The target is a fascin domain-containing protein from Mortierellaceae.

Target sequence: MPPIEASNPNALAAVPDIFTIYSVEHKAFASRNGDFGIRVSKRVVDGYCYMRVTGREDTNKIRFRLDSGAVVFRHSEVGNLHSRMDGQTNSDTLFEIVPRPDGTYFIKANNGLFVSAYDSGGLLLRASKKDADVHCVFLIRDPNNSGSLNDIKKVSTTSENEAEVTEAQVEA

Starting binder: MSEFPRARAFLRAFREGGSAELEELLEVYERGGREALVRYFSVYQPANPEALADEMVRFLRDYLRRQ

Every structure and effect described here comes from a structural model, so each is plausible but untested by measurement.

## Positions 18, 21 and 43

The binder's G18 has no steady partner, E21 lies against target F36, and V43 against target F73 and H75. What does G18D/E21K/V43F do?

It is predicted to weaken binding. D18 gains a salt bridge to target R39, K21 hydrogen-bonds to target N33, and F43 reaches target R84. But the binder loses contacts with G122 and F73 elsewhere, along with a salt bridge to E77, which may outweigh the gains. The starting design remains the current lead.

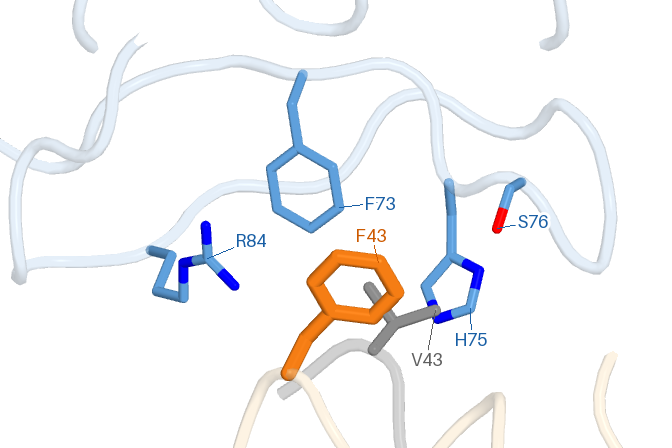
V43F beside target F73, H75 and R84, with the old side chain gray, the new one orange and the target's residues blue. The close-ups each come from a single predicted structure, whose polar contacts are dashed; the description keeps to bonds found in a majority of the models.

## Positions 21, 24 and 44

Binder E24 hydrogen-bonds to target N80 and H82, while binder Y44 meets F73, H82 and R84. With E21 also leaving its place at target F36, how does E21F/E24K/Y44S fare?

It is far inferior by the score, and the model cannot place it reliably. Reversing one charge and removing an aromatic ring may each disrupt the contacts around target H82.

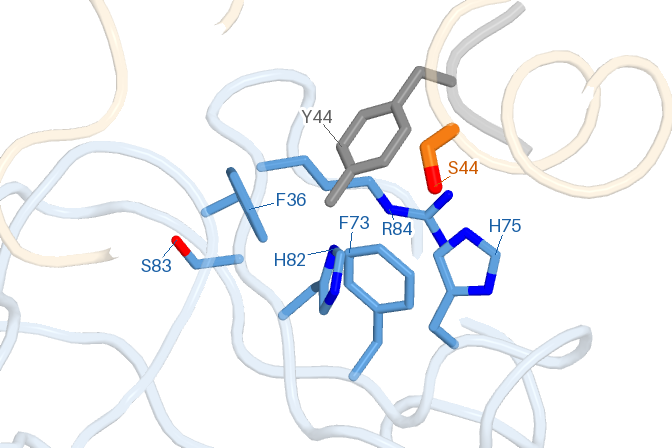
Y44S near target F73, H82 and R84, with the variant laid onto the earlier pose.

## Positions 12, 13 and 39

Binder R12 and A13 make no lasting target contact, and binder R39 forms a salt bridge with target E77. Does the greasier R12L/A13L/R39F help?

The modelled interface deteriorates sharply, leaving no trustworthy pose. Phenylalanine cannot pair with the charge of E77, though the leucines may contribute too.

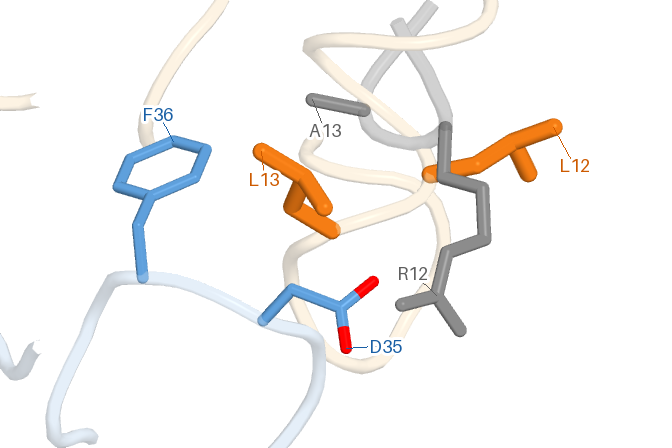
R12L/A13L near target D35 and F36, with the variant laid onto the earlier pose.

## Positions 10, 20 and 31

Binder F10 touches target F36, A20 sits against target G122 and L124, and R31 pairs with target E77. What follows from F10L/A20R/R31Y?

Binding is predicted to weaken, and the pose shifts. L10 loses F36, R20 only grazes target N33 and G34, and Y31 hydrogen-bonds to E77 without a salt bridge. Binder E21 also ends up near the like charge of target D35. Lost packing on two helices probably matters.

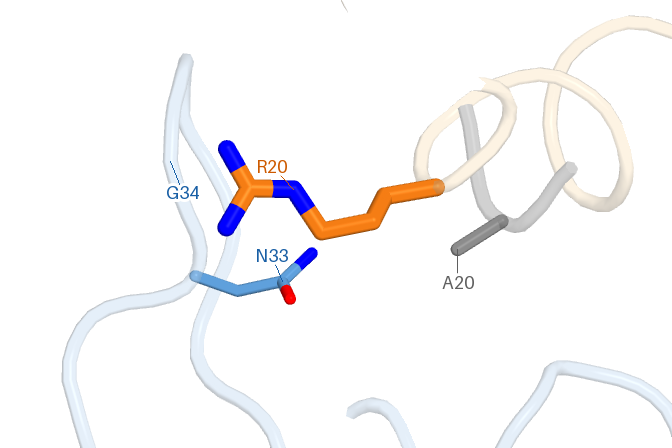
A20R near target N33 and G34, with the old binder laid onto the new pose.

## Positions 21, 23 and 24

On the binder's second helix, E21 touches target F36, E23 skims the target's S120–G122 loop, and E24 bonds to target N80 and H82. Can the neutral residues of E21Q/E23T/E24N stand in?

The variant is much inferior by the score, and its placement is uncertain. Asparagine may be too short for E24's hydrogen bonds, but the loss of negative charge along the helix could also be responsible.

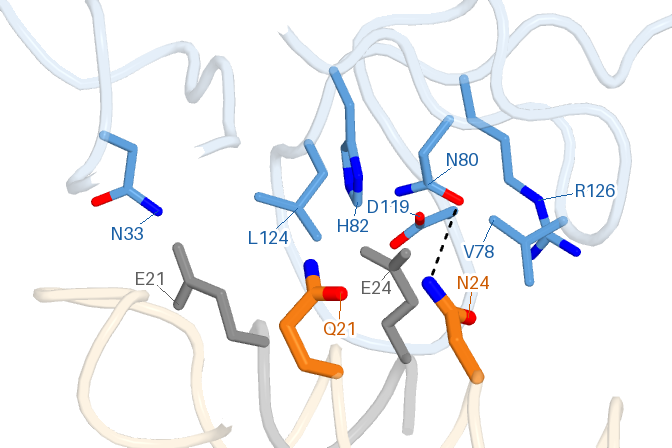
E21Q/E24N near target N33, V78, N80 and H82.

## Positions 13, 40 and 44

Binder A13 has no steady contact, whereas Y40 covers target H75, E77, V78 and H82, and Y44 adjoins it at target F73, H82 and R84. What happens with A13W/Y40T/Y44L?

Binding is predicted to weaken greatly, and no dependable pose emerges. Threonine and leucine probably cannot cover the surface that the two rings do.

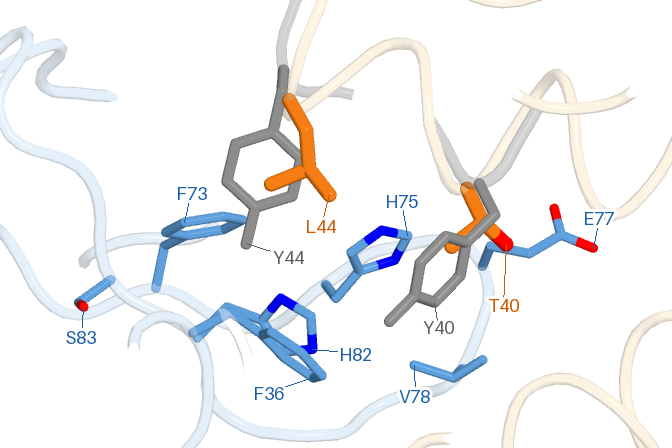
Y40T/Y44L near target F73, H75, V78 and H82, with the variant laid onto the earlier pose.

## Position 15

Binder R15 sits in a loop without a regular target partner. Does reversing its charge with R15E matter?

The score is essentially unchanged. E15 finds no partner either, which probably explains the indifference, and the substitution is not kept.

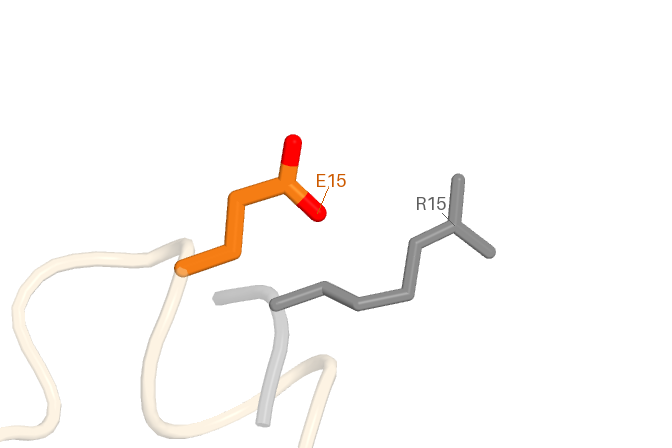
R15E, with the old binder laid onto the new pose and no target residue close enough to draw.

## Position 44

Binder Y44 rests against target F73, H82 and R84 and hydrogen-bonds to H82. What is the effect of removing its hydroxyl with Y44F?

The modelled interface improves, and this variant becomes the current lead. F44 gives up the hydrogen bond and R84 but contacts F73, H75 and H82. A plain ring seems to settle more comfortably among these aromatic side chains, so a hydrogen bond need not be worth keeping.

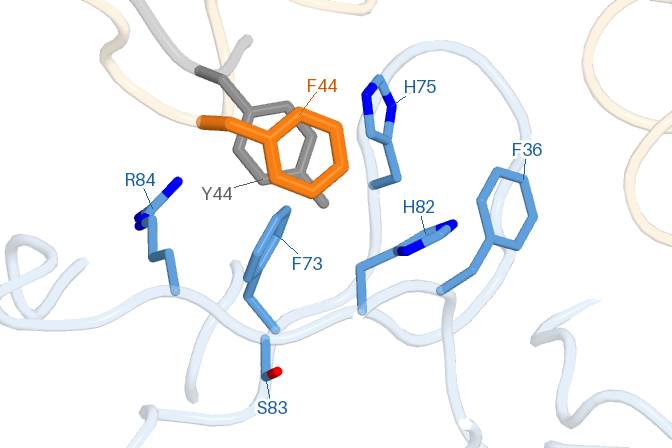
Y44F among target F36, F73, H75 and H82.

## Positions 21, 44 and 45

In the current lead, binder E21 engages target N33, F36 and R39, F44 occupies the aromatic patch, and Q45 brushes target D86 and Q88. How does E21G/F44L/Q45F compare?

It is inferior by the score. In a shifted pose, L44 keeps the patch, and both it and F45 reach target F36. G21 touches nothing steadily, so the lost polar contacts, or glycine's tendency to loosen a helix, may be the cost.

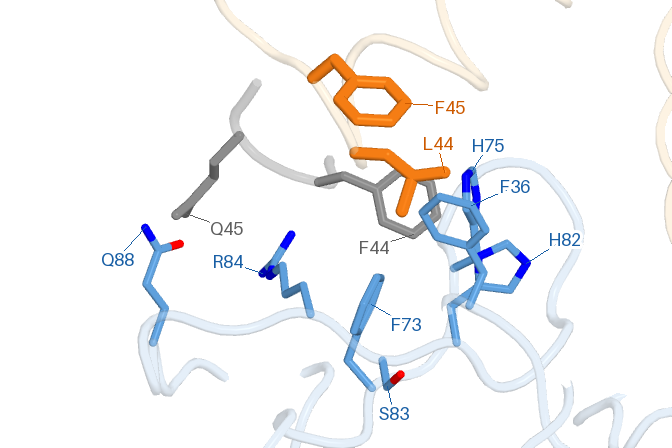
F44L/Q45F near target F36, F73, H82 and Q88.

## Positions 21, 27 and 40

Binder E21 and E27 form salt bridges with target R39 and R126 respectively, and the backbone of Y40 hydrogen-bonds to target H75. Where does E21R/E27D/Y40P lead?

The modelled interface deteriorates severely, with no credible placement. Arginine could repel target R39, aspartate has less reach, and proline both removes a ring and may distort the third helix.

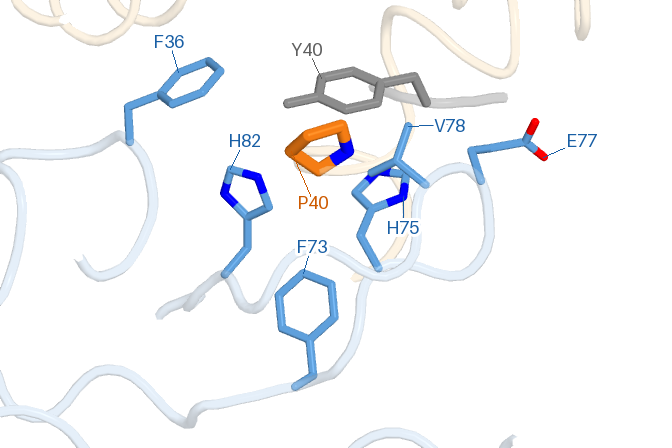
Y40P near target H75, E77, V78 and H82, with the variant laid onto the earlier pose.

## Positions 17, 39 and 44

Binder G17 is free of steady contacts, binder R39 pairs with target E77, and F44 meets target F73, H75 and H82. What about G17K/R39K/F44N?

This is predicted to weaken binding considerably. K17 finds no partner and K39 preserves the salt bridge. N44 hydrogen-bonds to H82 but abandons F73 and H75, making lost nonpolar contact the likeliest cause, though binder E21 also loses its salt bridge.

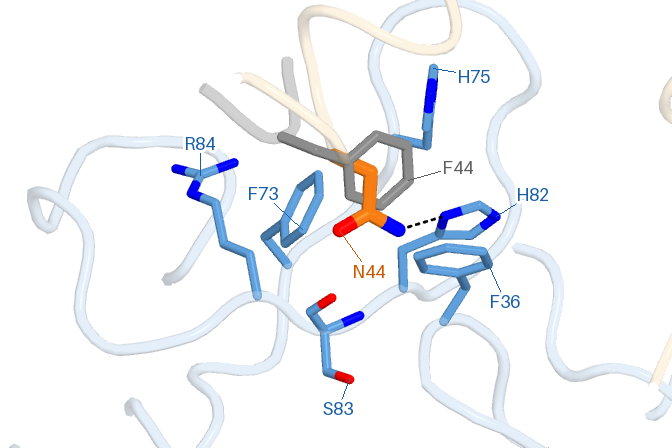
F44N beside target F73, H75 and H82.

## Positions 16, 43 and 45

Binder E16 has no steady partner, V43 touches target F73 and H75 and bonds through its backbone to R84, and Q45 lies at the fringe by target D86. What does E16D/V43P/Q45D bring?

It is superior by the score and becomes the current lead. The pose shifts: D16 forms a salt bridge with target R39, P43 retains only F73, and D45 is clear of the target. Binder A13 now nestles against target D35 and F36, with a backbone-to-backbone hydrogen bond to D35. This new seating may explain the gain, but no single substitution can claim it.

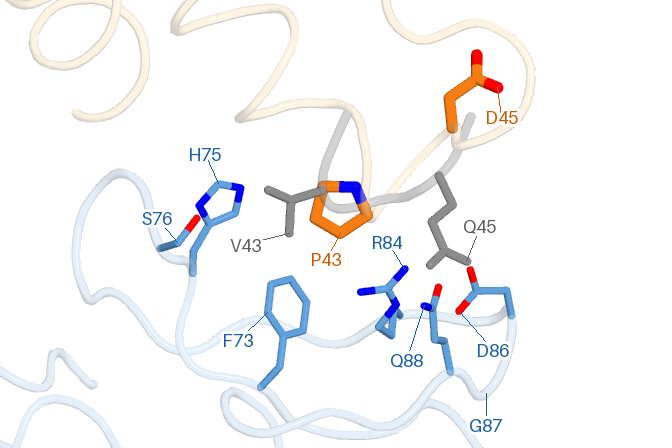
V43P/Q45D near target F73, H75, R84 and D86.

## Positions 28, 44 and 46

Binder F44 now contacts target F36 as well as F73, H75 and H82. V28 just reaches target E77 and V78, and P46 just reaches D86. How does V28F/F44L/P46H turn out?

The modelled interface deteriorates badly, and the pose is unresolved. Leucine at 44 held the patch in an earlier variant, so crowding by F28 or loss of the loop's proline may share the blame.

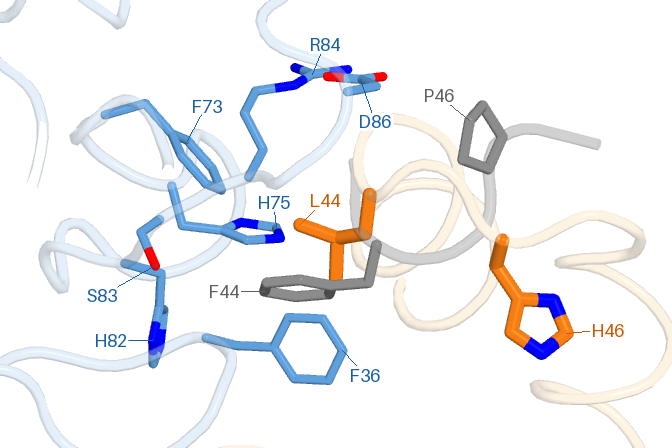
F44L/P46H near target F73, H82 and D86, with the variant laid onto the earlier pose.

## Position 44 with a hydroxyl

Binder F44 sits among target F36, F73, H75 and H82. The starting design had tyrosine here, so what does F44Y do in this setting?

It is predicted to weaken binding sharply. Y44 hydrogen-bonds to H82 and still touches F36, but loses F73 and H75. Satisfying the hydroxyl seems to draw the ring away from the patch. Phenylalanine is thus favored in both backgrounds.

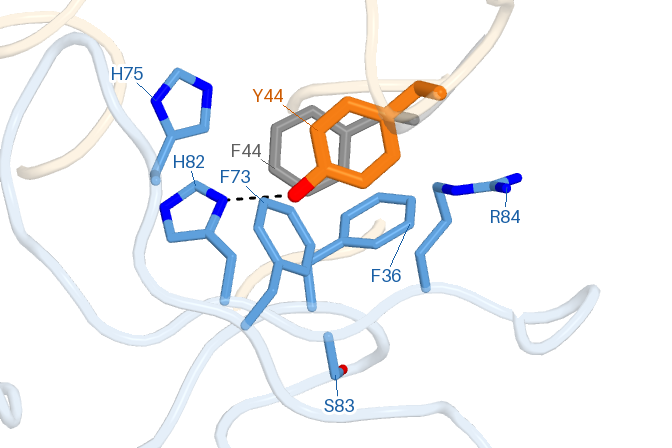
F44Y among target F36, F73, H75 and H82.

## Positions 43, 44 and 48

Binder P43 touches target F73, F44 fills the aromatic patch, and N48 makes no steady contact. Does tyrosine behave differently beside its original valine, in P43V/F44Y/N48E?

The variant is far inferior by the score. V43 recovers H75 and the backbone bond to R84, and E48 touches nothing steadily. Y44 again loses F73 and H75, suggesting that valine does not make up for the displaced ring.

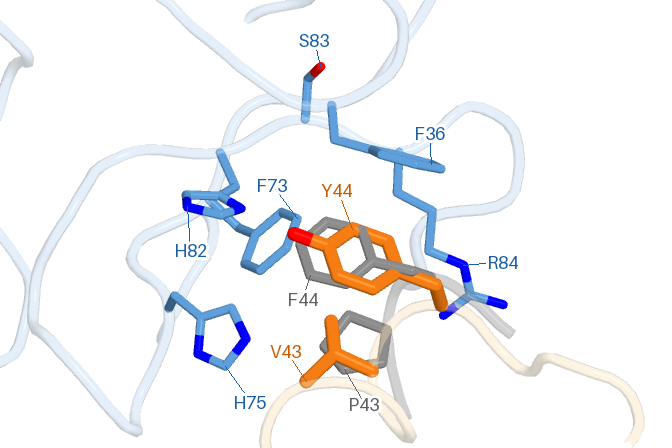
P43V/F44Y near target F36, F73, H75 and R84.

## Positions 14, 24 and 46

Binder F14 lies against target N33, F36, G37 and H82, E24 hydrogen-bonds to target N80 and H82, and P46 skirts target D86. What comes of F14D/E24I/P46N?

The modelled interface deteriorates markedly. D14 makes only a hydrogen bond to N33, I24 touches V78, N80 and L124 without hydrogen bonds, and N46 has no partner. Both F14 and E24 had engaged H82, so leaving it less well covered is a plausible cause.

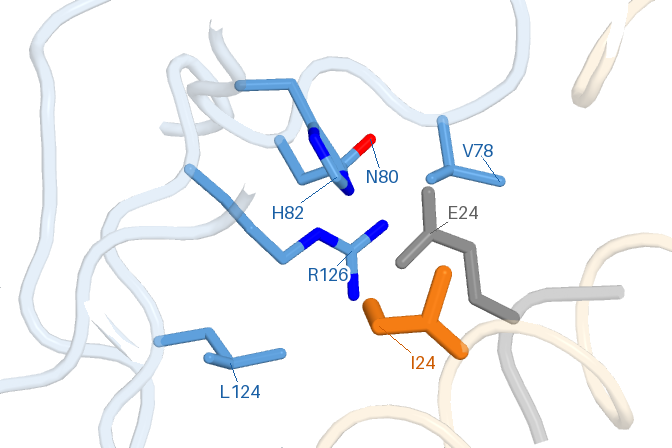
E24I beside target V78, N80, H82 and L124.

## Positions 15, 42 and 62

Binder R15 now contacts target N33 and hydrogen-bonds to target S41, but lies near the like charge of target K42. Binder S42 and D62 have no steady target partners. What does R15E/S42A/D62R achieve?

It is predicted to strengthen binding and becomes the current lead. E15 keeps the contact and backbone bond with N33, shedding both the S41 bond and the repulsion. A42 and R62 stay off the target. Charge relief could explain why R15E appears in a gain now that this loop meets the target, but the other substitutions may act through the binder's fold.

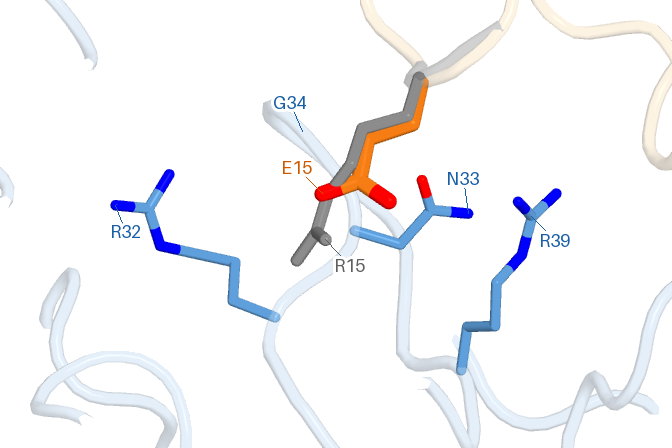
R15E near target R32, N33 and R39, with the old binder laid onto the new pose.

## Positions 24, 36 and 44

Binder E24 bonds to target N80 and H82, binder A36 lightly touches target E77, and F44 occupies the aromatic patch. How is E24D/A36V/F44D received?

By the score it is greatly inferior, and the model settles on no reliable pose. Aspartate at 44 would put a charge among the target's rings, and at 24 it may fall short of its partners.

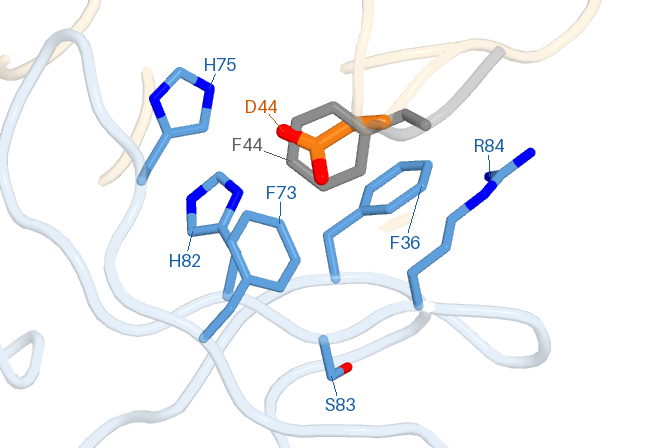
F44D among target F36, F73, H75 and H82.

## Position 13

Binder A13 lies against target D35 and F36, its backbone bonded to that of D35. Is there room for A13L?

Binding is predicted to weaken greatly. L13 keeps the backbone bond and F36, losing only its packing against D35. The site may be too tight for leucine, although the contacts alone do not explain so large a drop.

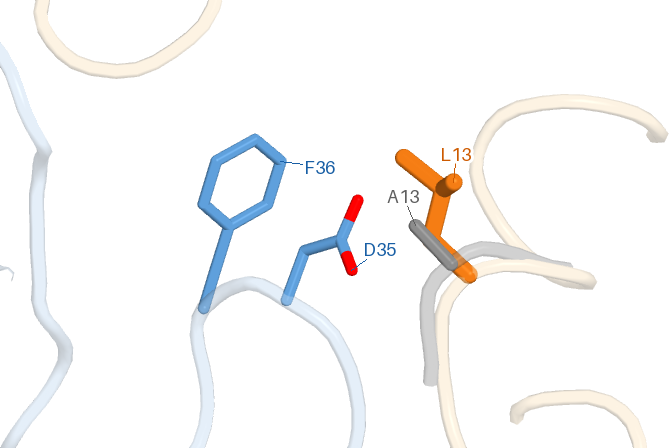
A13L beside target D35 and F36.

## What the target asks of a binder

The best design overall carries R15E/E16D/S42A/V43P/Y44F/Q45D/D62R. It is far superior to the start by the score, and its interface is predicted with confidence.

Final binder: MSEFPRARAFLRAFEDGGSAELEELLEVYERGGREALVRYFAPFDPANPEALADEMVRFLRRYLRRQ

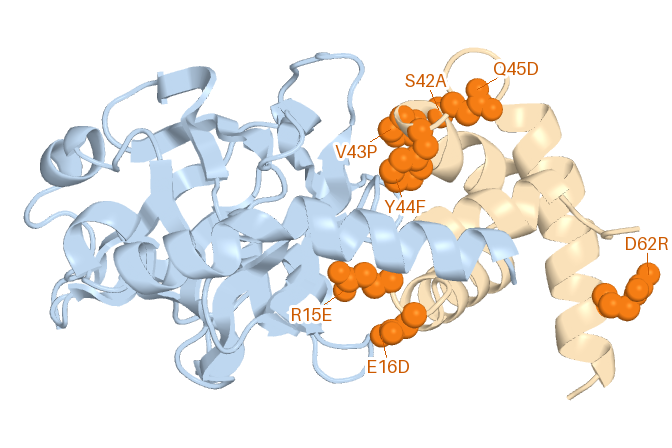
The final complex, with the target pale blue, the binder pale orange and side chains that differ from the start as orange spheres.

The predictions favor nonpolar rings against the target's F36, F73, H75 and H82. The clearest preferences, each tested by a single substitution, are for phenylalanine over tyrosine at binder position 44 and alanine over leucine at 13, where the backbone meets target D35. Binder F10, F14, Y40 and P43 complete this surface, and A20 rests against target L124.

Around it, the predictions favor matched polar partners: binder D16 with target R39, E27 with R126, and binder R39 with E77, which R31 also hydrogen-bonds. Binder E24 reaches target N80 and H82, while E15 and E21 meet N33. Support for these residues is less direct, because the informative variants carry several substitutions.

What the predictions disfavor is a hydroxyl or small polar side chain at binder position 44, bulk at 13, and combinations that remove the rings at 14 or 40 or replace the glutamate at 24.